The binder covers a mixed surface on a DUF1398 domain-containing protein from Streptococcus, made of a helix bearing leucines and polar side chains, neighboring strands, and proline-containing stretches near both ends of the chain. It is an 86-residue minibinder that meets this surface with its second, third and fourth helices and its C-terminal loop. Every structure and outcome here reflects a computational prediction, not a laboratory measurement.

Target sequence: MFTLENINRGHEQFTGPDFPKLIAYFKELGMVENRVNIQSGLVTYRSTTGQLLEKTGYQVTGLVADKVNRDQFLASLRHHQAGQTDFPTFCQETAEAGIYQWVIDLEAMTCSYVDKTGEPVFVEIIPSVDK

Starting binder sequence: SAEARIRRVMRRLRRAVAEAKATEDKDKIVRIYREIMNLAMDAQQILVDDKALLREVKKEFRAAFEYLGRRLGPEGLAKQKFSGGQ

Structure prediction before any mutation:
Amino acid sequence: MFTLENINRGHEQFTGPDFPKLIAYFKELGMVENRVNIQSGLVTYRSTTGQLLEKTGYQVTGLVADKVNRDQFLASLRHHQAGQTDFPTFCQETAEAGIYQWVIDLEAMTCSYVDKTGEPVFVEIIPSVDK
Amino acid sequence: SAEARIRRVMRRLRRAVAEAKATEDKDKIVRIYREIMNLAMDAQQILVDDKALLREVKKEFRAAFEYLGRRLGPEGLAKQKFSGGQ
């Protein structure tokens, strides 16, 4: 069932490095999209049938920069993917680089990092391992 | 030029995939996965103004990531941080 309770159970069950299992679980629930807005703290989940669920996530301090700094963002992402920053730090660095939201598209298996105008700055490819 | 730079990136990608196919060492495959992630970032920086070519290049990166993901399995992939992780 596509519910916040089941989504939160997925986060609890597939903690830390179990991200591919979490994605497979979310697809089983019928999820097609997860949006994370670090400016507002709004996290949304959308289903194949158009249901929308919302919760409060991490909200950065201060303002998201008006000017996008793509090189600064990619350096922060490389650092985070190497395990050298925690999630709050990554969110703060991301906001300083001009990015306020990222969108996980579970049909395309991508994560798009989006600036304040709605333009994708970088698209991360997420591999599927269940095939 | 952007063309020369992207050709070099794609040659490195193909070499990295071949290296992954030649080994059973999962730690080495994880390091190759990280290299390919960096190459994907490079490709998007190089092709920022050529969306059509970037779309084509991304197909080859997708295939590489899917292949290495199958070699690593969920636990190996968990060593790579992805967006949205909490």
């Amino acid at each position: 069932m596509f519910t916040l309770e089941n989504i939160n159970r997925g986060h609890e069950q597939f903690t830390g490095p179990d991200f591919p299992k979490l994605i497979a679980y979310f697809k089983e629930l019928g999820m097609v999209e997860n949006r994370v807005n670090i400016q507002s703290g709004l996290v949304t989940y959308r289903s194949t049938t158009g249901q929308l669920l919302e919760k409060t996530g991490y909200q950065v301090t201060g303002l998201v920069a008006d000017k996008v700094n793509r090189d600064q963002f990619l350096a922060s992402l490389r650092h985070h993917q190497a395990g050298q920053t925690d999630f709050p730090t990554f969110c703060q660095e991301t906001a300083e680089a001009g990015i306020y939201q990222w969108v996980i598209d579970l049909e395309a298996m991508t994560c798009s990092y989006v600036d304040k105008t709605g333009e994708p700055v970088f698209v991360e490819i997420i591999p599927s391992v269940d095939k | 030029s952007a063309e020369a730079r992207i050709r070099r990136v794609m040659r490195r990608l193909r070499r990295a995939v071949a290296e992954a196919k030649a080994t059973e060492d999962k730690d080495k495959i994880v390091r190759i996965y990280r290299e390919i992630m960096n190459l994907a970032m490079d490709a998007q920086q190089i092709l920022v103004d050529d969306k059509a070519l970037l779309r084509e290049v991304k197909k080859e990166f997708r295939a590489a990531f899917e292949y290495l993901g199958r070699r690593l399995g969920p636990e190996g992939l968990a060593k790579q941080k992805f967006s949205g992780g909490q």

Each candidate is made from, and compared with, the best design so far, called the reference. Substitutions always refer to the binder.

The first candidate is M41I/K58L. In the starting design, M41 on helix 2 lies against target L74, L77, R78 and F122, while K58 on helix 3 grazes target V123 and I125. The modelled interface improves greatly, and M41I/K58L becomes the reference. I41 keeps the same partners and L58 settles against I125. Binder Q45 replaces N38 in hydrogen bonding to target R78, and binder V48 reaches target R70. Branched hydrophobic side chains plausibly suit these largely nonpolar patches, although neither substitution can be credited alone.

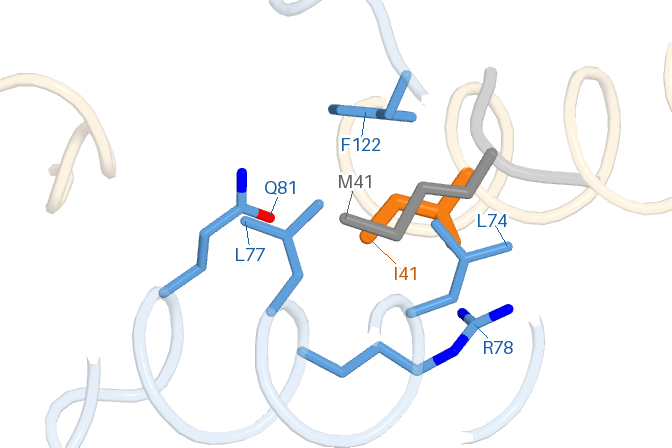
M41I beside target L74, L77, R78 and F122, with the old side chain gray, the new one orange and target residues blue. The close-ups each come from a single predicted structure, whose polar contacts are dashed; only those that persist from model to model count as bonds in the text.

G84E alters a loop glycine whose backbone hydrogen bonds to target Y113. It is predicted to weaken binding substantially. E84 lies against target F87 and its backbone bonds to W102 instead, while binder I41, K51 and F82 lose contacts with target L77, E119 and E124, respectively. Adding a charged side chain may force the loop to rearrange.

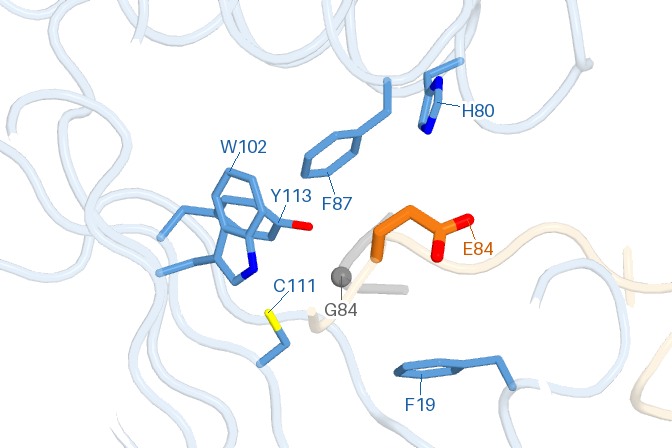
G84E with target F87, W102 and Y113 among the surrounding residues.

I41Q/E66H changes both the isoleucine seated among target L74, L77, R78 and F122 and a helix 3 glutamate that rests on target P127 and hydrogen bonds to S128. The modelled interface deteriorates sharply, and the binder cannot be placed reliably. A polar amide on a hydrophobic patch could be responsible, as could removal of the glutamate's hydrogen bonds.

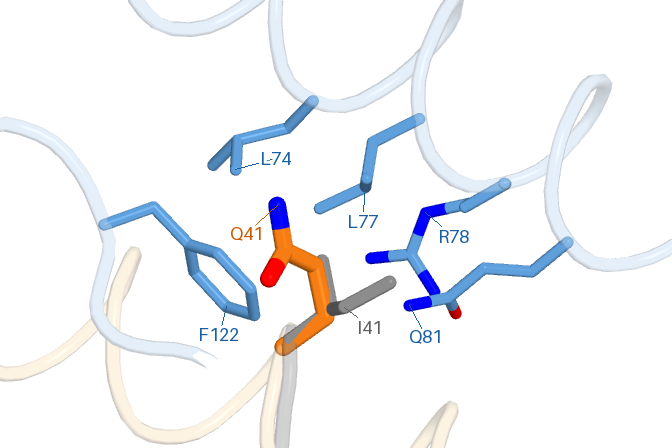
I41Q superimposed on the reference pose, with target L74, L77, R78 and F122.

In F82L, the residue replaced is a loop phenylalanine that contacts target F19, P20, E124 and P127. Predicted binding is much weaker, with no dependable binding orientation. Since leucine is also hydrophobic, the size and flat face of the ring probably matter among these aromatic and proline neighbors.

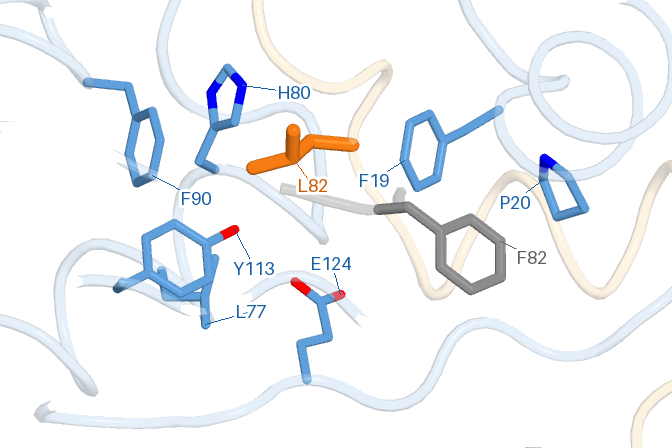
F82L near target F19, P20, Y113 and E124.

E66M/R70N pairs two helix 3 positions: E66, which engages target P127 and S128, and binder R70, which has no persistent partner. The modelled interface deteriorates markedly. M66 still lies against both residues but forms no hydrogen bonds to S128, and N70 only brushes target S128, V129 and D130. Binder R62 also loses its bond to the target I126 backbone. These polar losses seem to outweigh new contacts from binder N38 to target R78 and binder L77 to target V129.

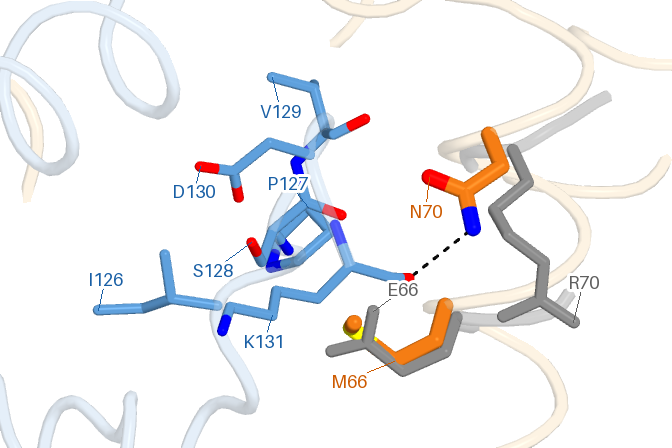
E66M/R70N alongside the target segment from I126 to K131.

N38Y/G85F enlarges two residues in glancing contact, N38 with target R78 and G85 with target F19 and F87. The pair is predicted to weaken binding considerably. Y38 now leans on R78 and F85 on target F19, I23 and I104, but binder I41 leaves target L77, and binder Q45 and E66 lose hydrogen bonds to R78 and S128, respectively. One or both rings may gain contact by displacing existing interactions.

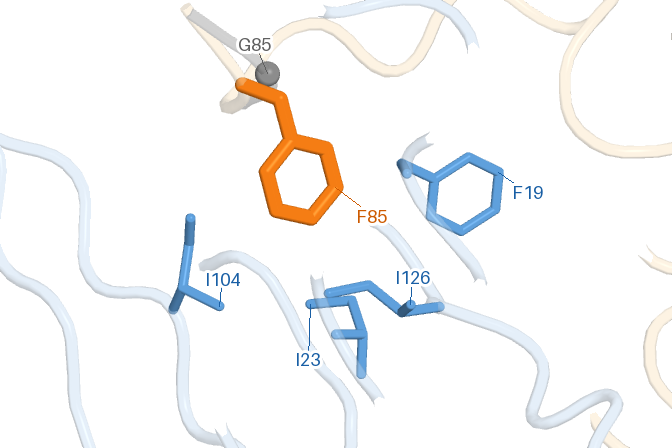
G85F with target F19, I23, I104 and I126.

Q44M/K81T acts on helix 2 and the loop. Q44 rests on target F122 and hydrogen bonds to the V123 backbone, with its own backbone bonded to target R70; K81 lies along target H80 and Q81. The modelled interface deteriorates severely, leaving the binder's placement uncertain. Methionine cannot reproduce the amide's hydrogen bonding and threonine lacks lysine's reach, so either could contribute.

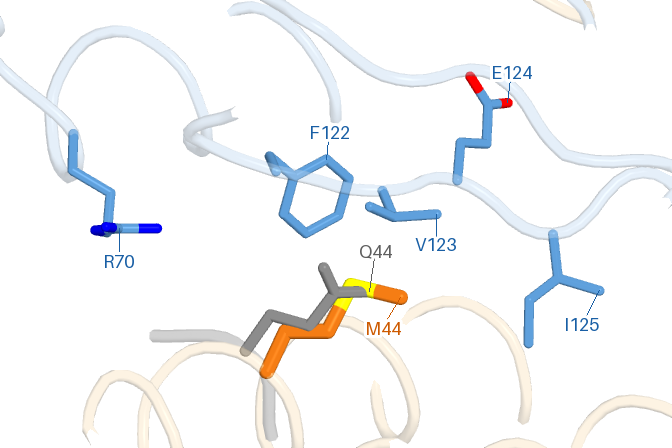
Q44M beside target R70, F122 and V123.

R70G removes the helix 3 arginine that makes no lasting contact with the target. Predicted binding is essentially unchanged, and the reference is retained. Glycine finds no steady partner either. This tolerance suggests that E66M was the costly part of E66M/R70N, though asparagine at position 70 is not tested alone.

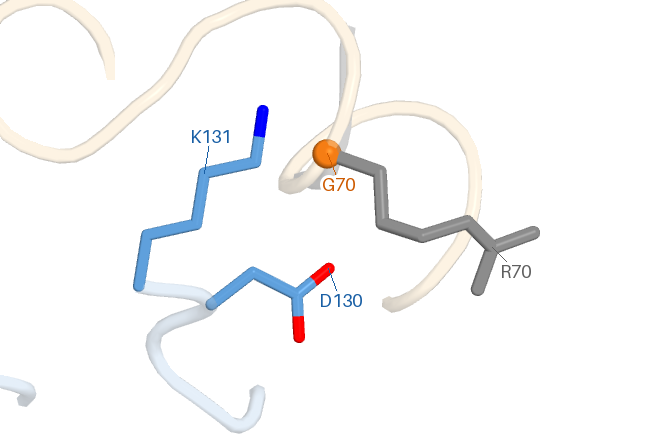
R70G with target D130 and K131.

D42E lengthens the helix 2 aspartate that forms a salt bridge with target R78. It is predicted to weaken binding greatly, and no trustworthy arrangement of the complex emerges. The charge is conserved, so the position apparently depends on the shorter side chain's geometry.

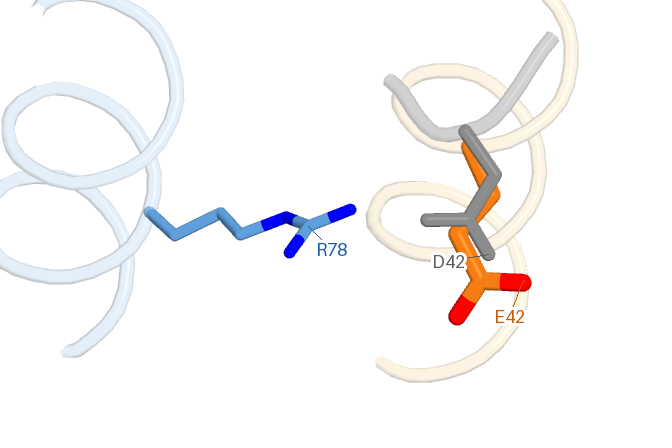
D42E and target R78.

N38D places an acid one helical turn away, where asparagine only skims target R78. The modelled interface deteriorates substantially, even though D38 forms a salt bridge with that arginine. The contacts do not explain this result.

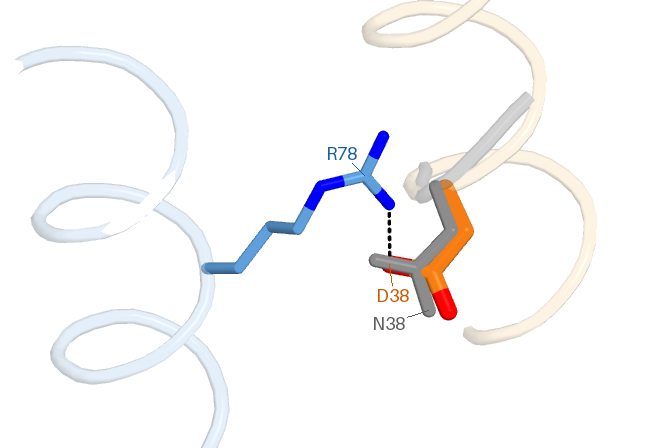
N38D and target R78.

Q44I changes only the glutamine that contacts target R70, F122 and V123. Predicted binding weakens sharply, and the binder has no well-defined position. As with methionine, a nonpolar side chain cannot hydrogen bond to the V123 backbone, which may be a liability common to both candidates.

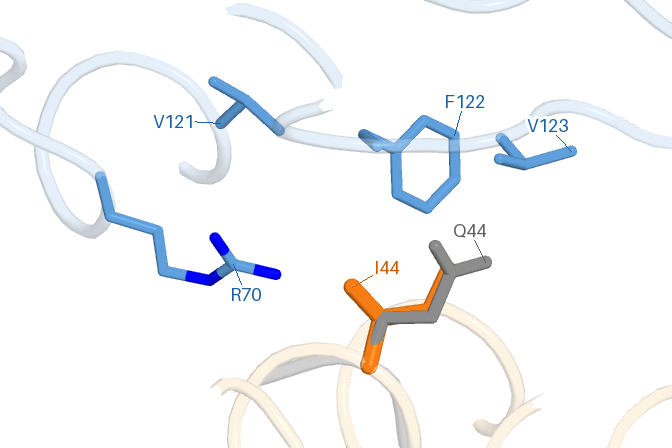
Q44I overlaid on the reference pose, with target R70, V121, F122 and V123.

K81R exchanges the loop lysine lying against target H80 and Q81 for another basic residue. A large deterioration of the modelled interface follows. R81 retains contact with Q81 but not H80, suggesting that lysine's slender shape matters beyond its positive charge.

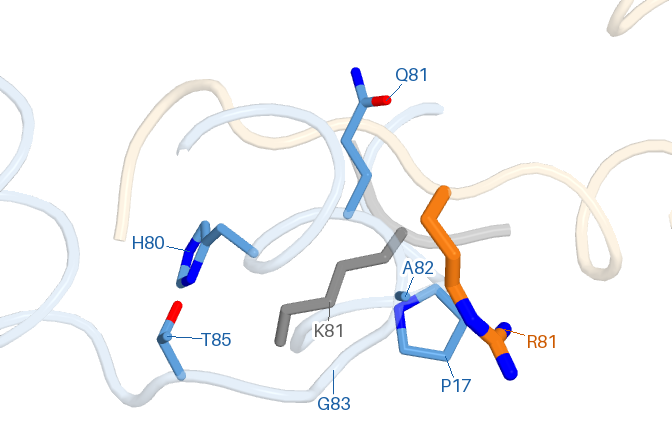
K81R near target H80, Q81 and G83.

L77I substitutes an isomer for the helix 4 leucine that touches target P127. It is predicted to weaken binding, clearly but not drastically. I77 contacts target P20 instead, and binder P74 parts from target K21. Branching closer to the backbone may shift how this helix sits.

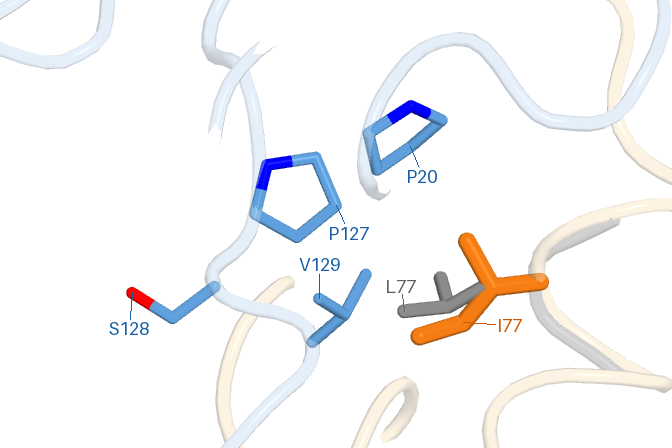
L77I with target P20, P127, S128 and V129.

Q80I replaces a loop glutamine that has only marginal contact with target P17. The modelled interface improves greatly, making M41I/K58L/Q80I the reference. I80 is just as marginal against P17, so direct contacts offer no explanation. One possibility is that the branched residue restricts the loop to a favorable conformation.

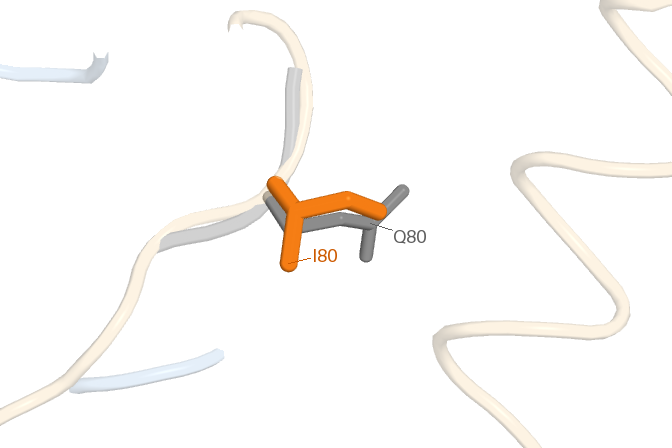
Q80I, with no target residue near enough to be drawn.

Q45E/K81A modifies Q45, which hydrogen bonds to target D71 and R78 while resting on L74, and K81, which now spans target H80, Q81 and G83. Binding is predicted to weaken markedly. E45 stays on L74 but brings a negative charge close to D71, and A81 reaches only Q81. Binder A78 gains contact with target P17, while binder G84 loses its backbone bond to target Y113. Charge repulsion and reduced loop packing are both plausible causes.

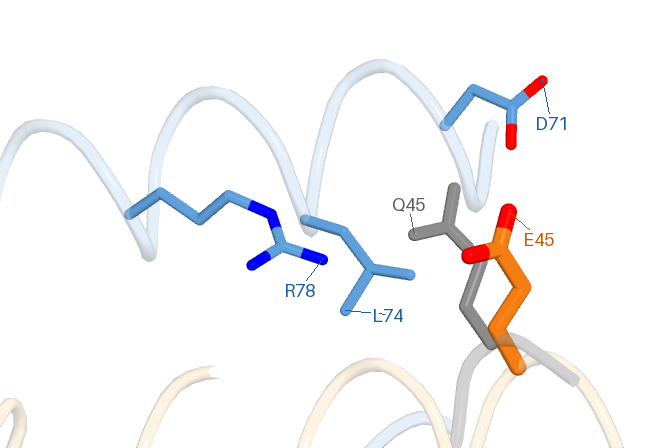
Q45E beside target D71, L74 and R78.

R8E/A40N combines a charge reversal on helix 1, where R8 has no stable target contact, with a change at A40, which lightly touches target F122. The modelled interface is about as good as before, and the reference stands. E8 remains unengaged and N40 merely grazes target F122, V123 and I125, consistent with both positions being peripheral.

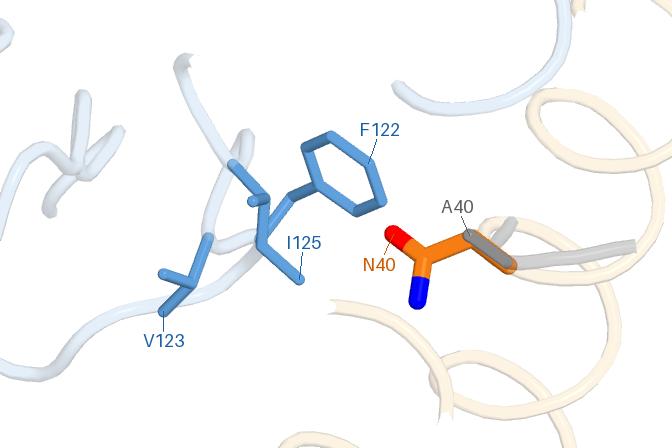
A40N with target F122, V123 and I125.

N38Y/S83F introduces rings at N38, on the fringe of target R78, and at S83, which hydrogen bonds to target Y113 and E124 through both hydroxyl and backbone. The modelled interface deteriorates. Y38 rests on R78 and bonds to target Q81, while F83 keeps the backbone bonds and contacts target L77, Q81, F122 and E124. Binder M37 and I41 lose target Q81 and L77, respectively, and binder K81 trades packing on target H80 for a bond to its backbone. The added bulk may not repay the lost hydroxyl and displaced contacts, but the two substitutions are not separated.

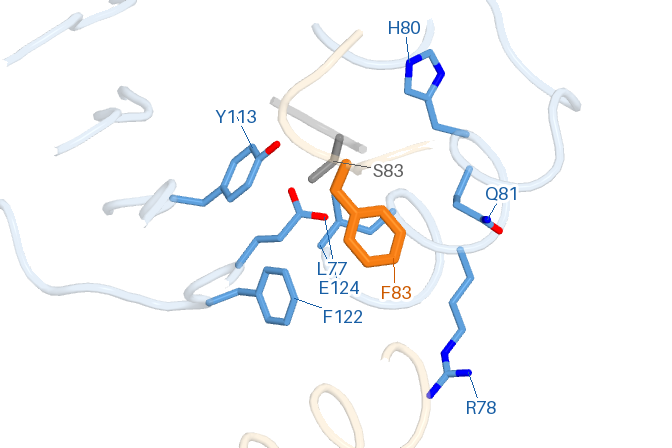
S83F among target L77, Q81, Y113, F122 and E124.

The best design overall is M41I/K58L/Q80I, whose interface is modelled with confidence and is predicted to be far better than that of the start.

Final binder sequence: SAEARIRRVMRRLRRAVAEAKATEDKDKIVRIYREIMNLAIDAQQILVDDKALLREVLKEFRAAFEYLGRRLGPEGLAKIKFSGGQ

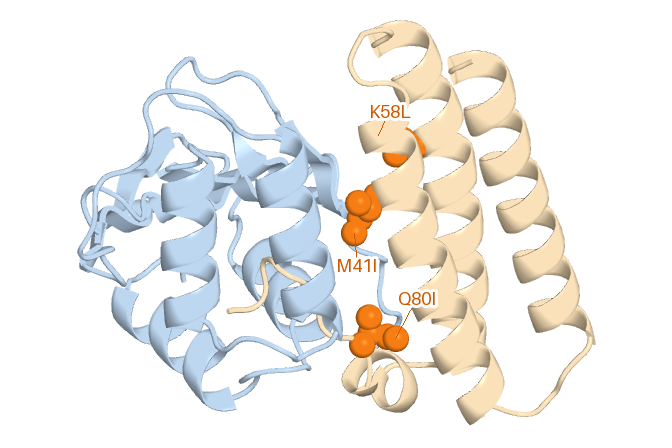
The final complex, with the target pale blue, the binder pale orange and the side chains changed by M41I/K58L/Q80I as orange spheres.

The predictions favor a binder that combines compact hydrophobic packing with closely fitted polar contacts. On helix 2, this means isoleucine at 41 against target L74, L77 and F122, aspartate at 42 for target R78, and neutral amides at 44 and 45 for the target V123 backbone and the D71 and R78 side chains. On helix 3, L58, assessed only together with I41, joins F65 on target I125, while R62 bonds to the target backbone and E66 to target S128. Toward the C terminus, the preferred binder residues are leucine at 77, isoleucine at 80, lysine at 81, an aromatic ring at 82, glycine at 84 and, less certainly, serine at 83.

Binder positions 8, 40 and 70 appear tolerant. The predictions disfavor replacing hydrogen-bonding residues with nonpolar ones, placing an acid beside target D71 or at binder position 38, and adding bulk that displaces established contacts. Even conservative substitutions at binder positions 42, 77, 81 and 82 are expected to weaken binding.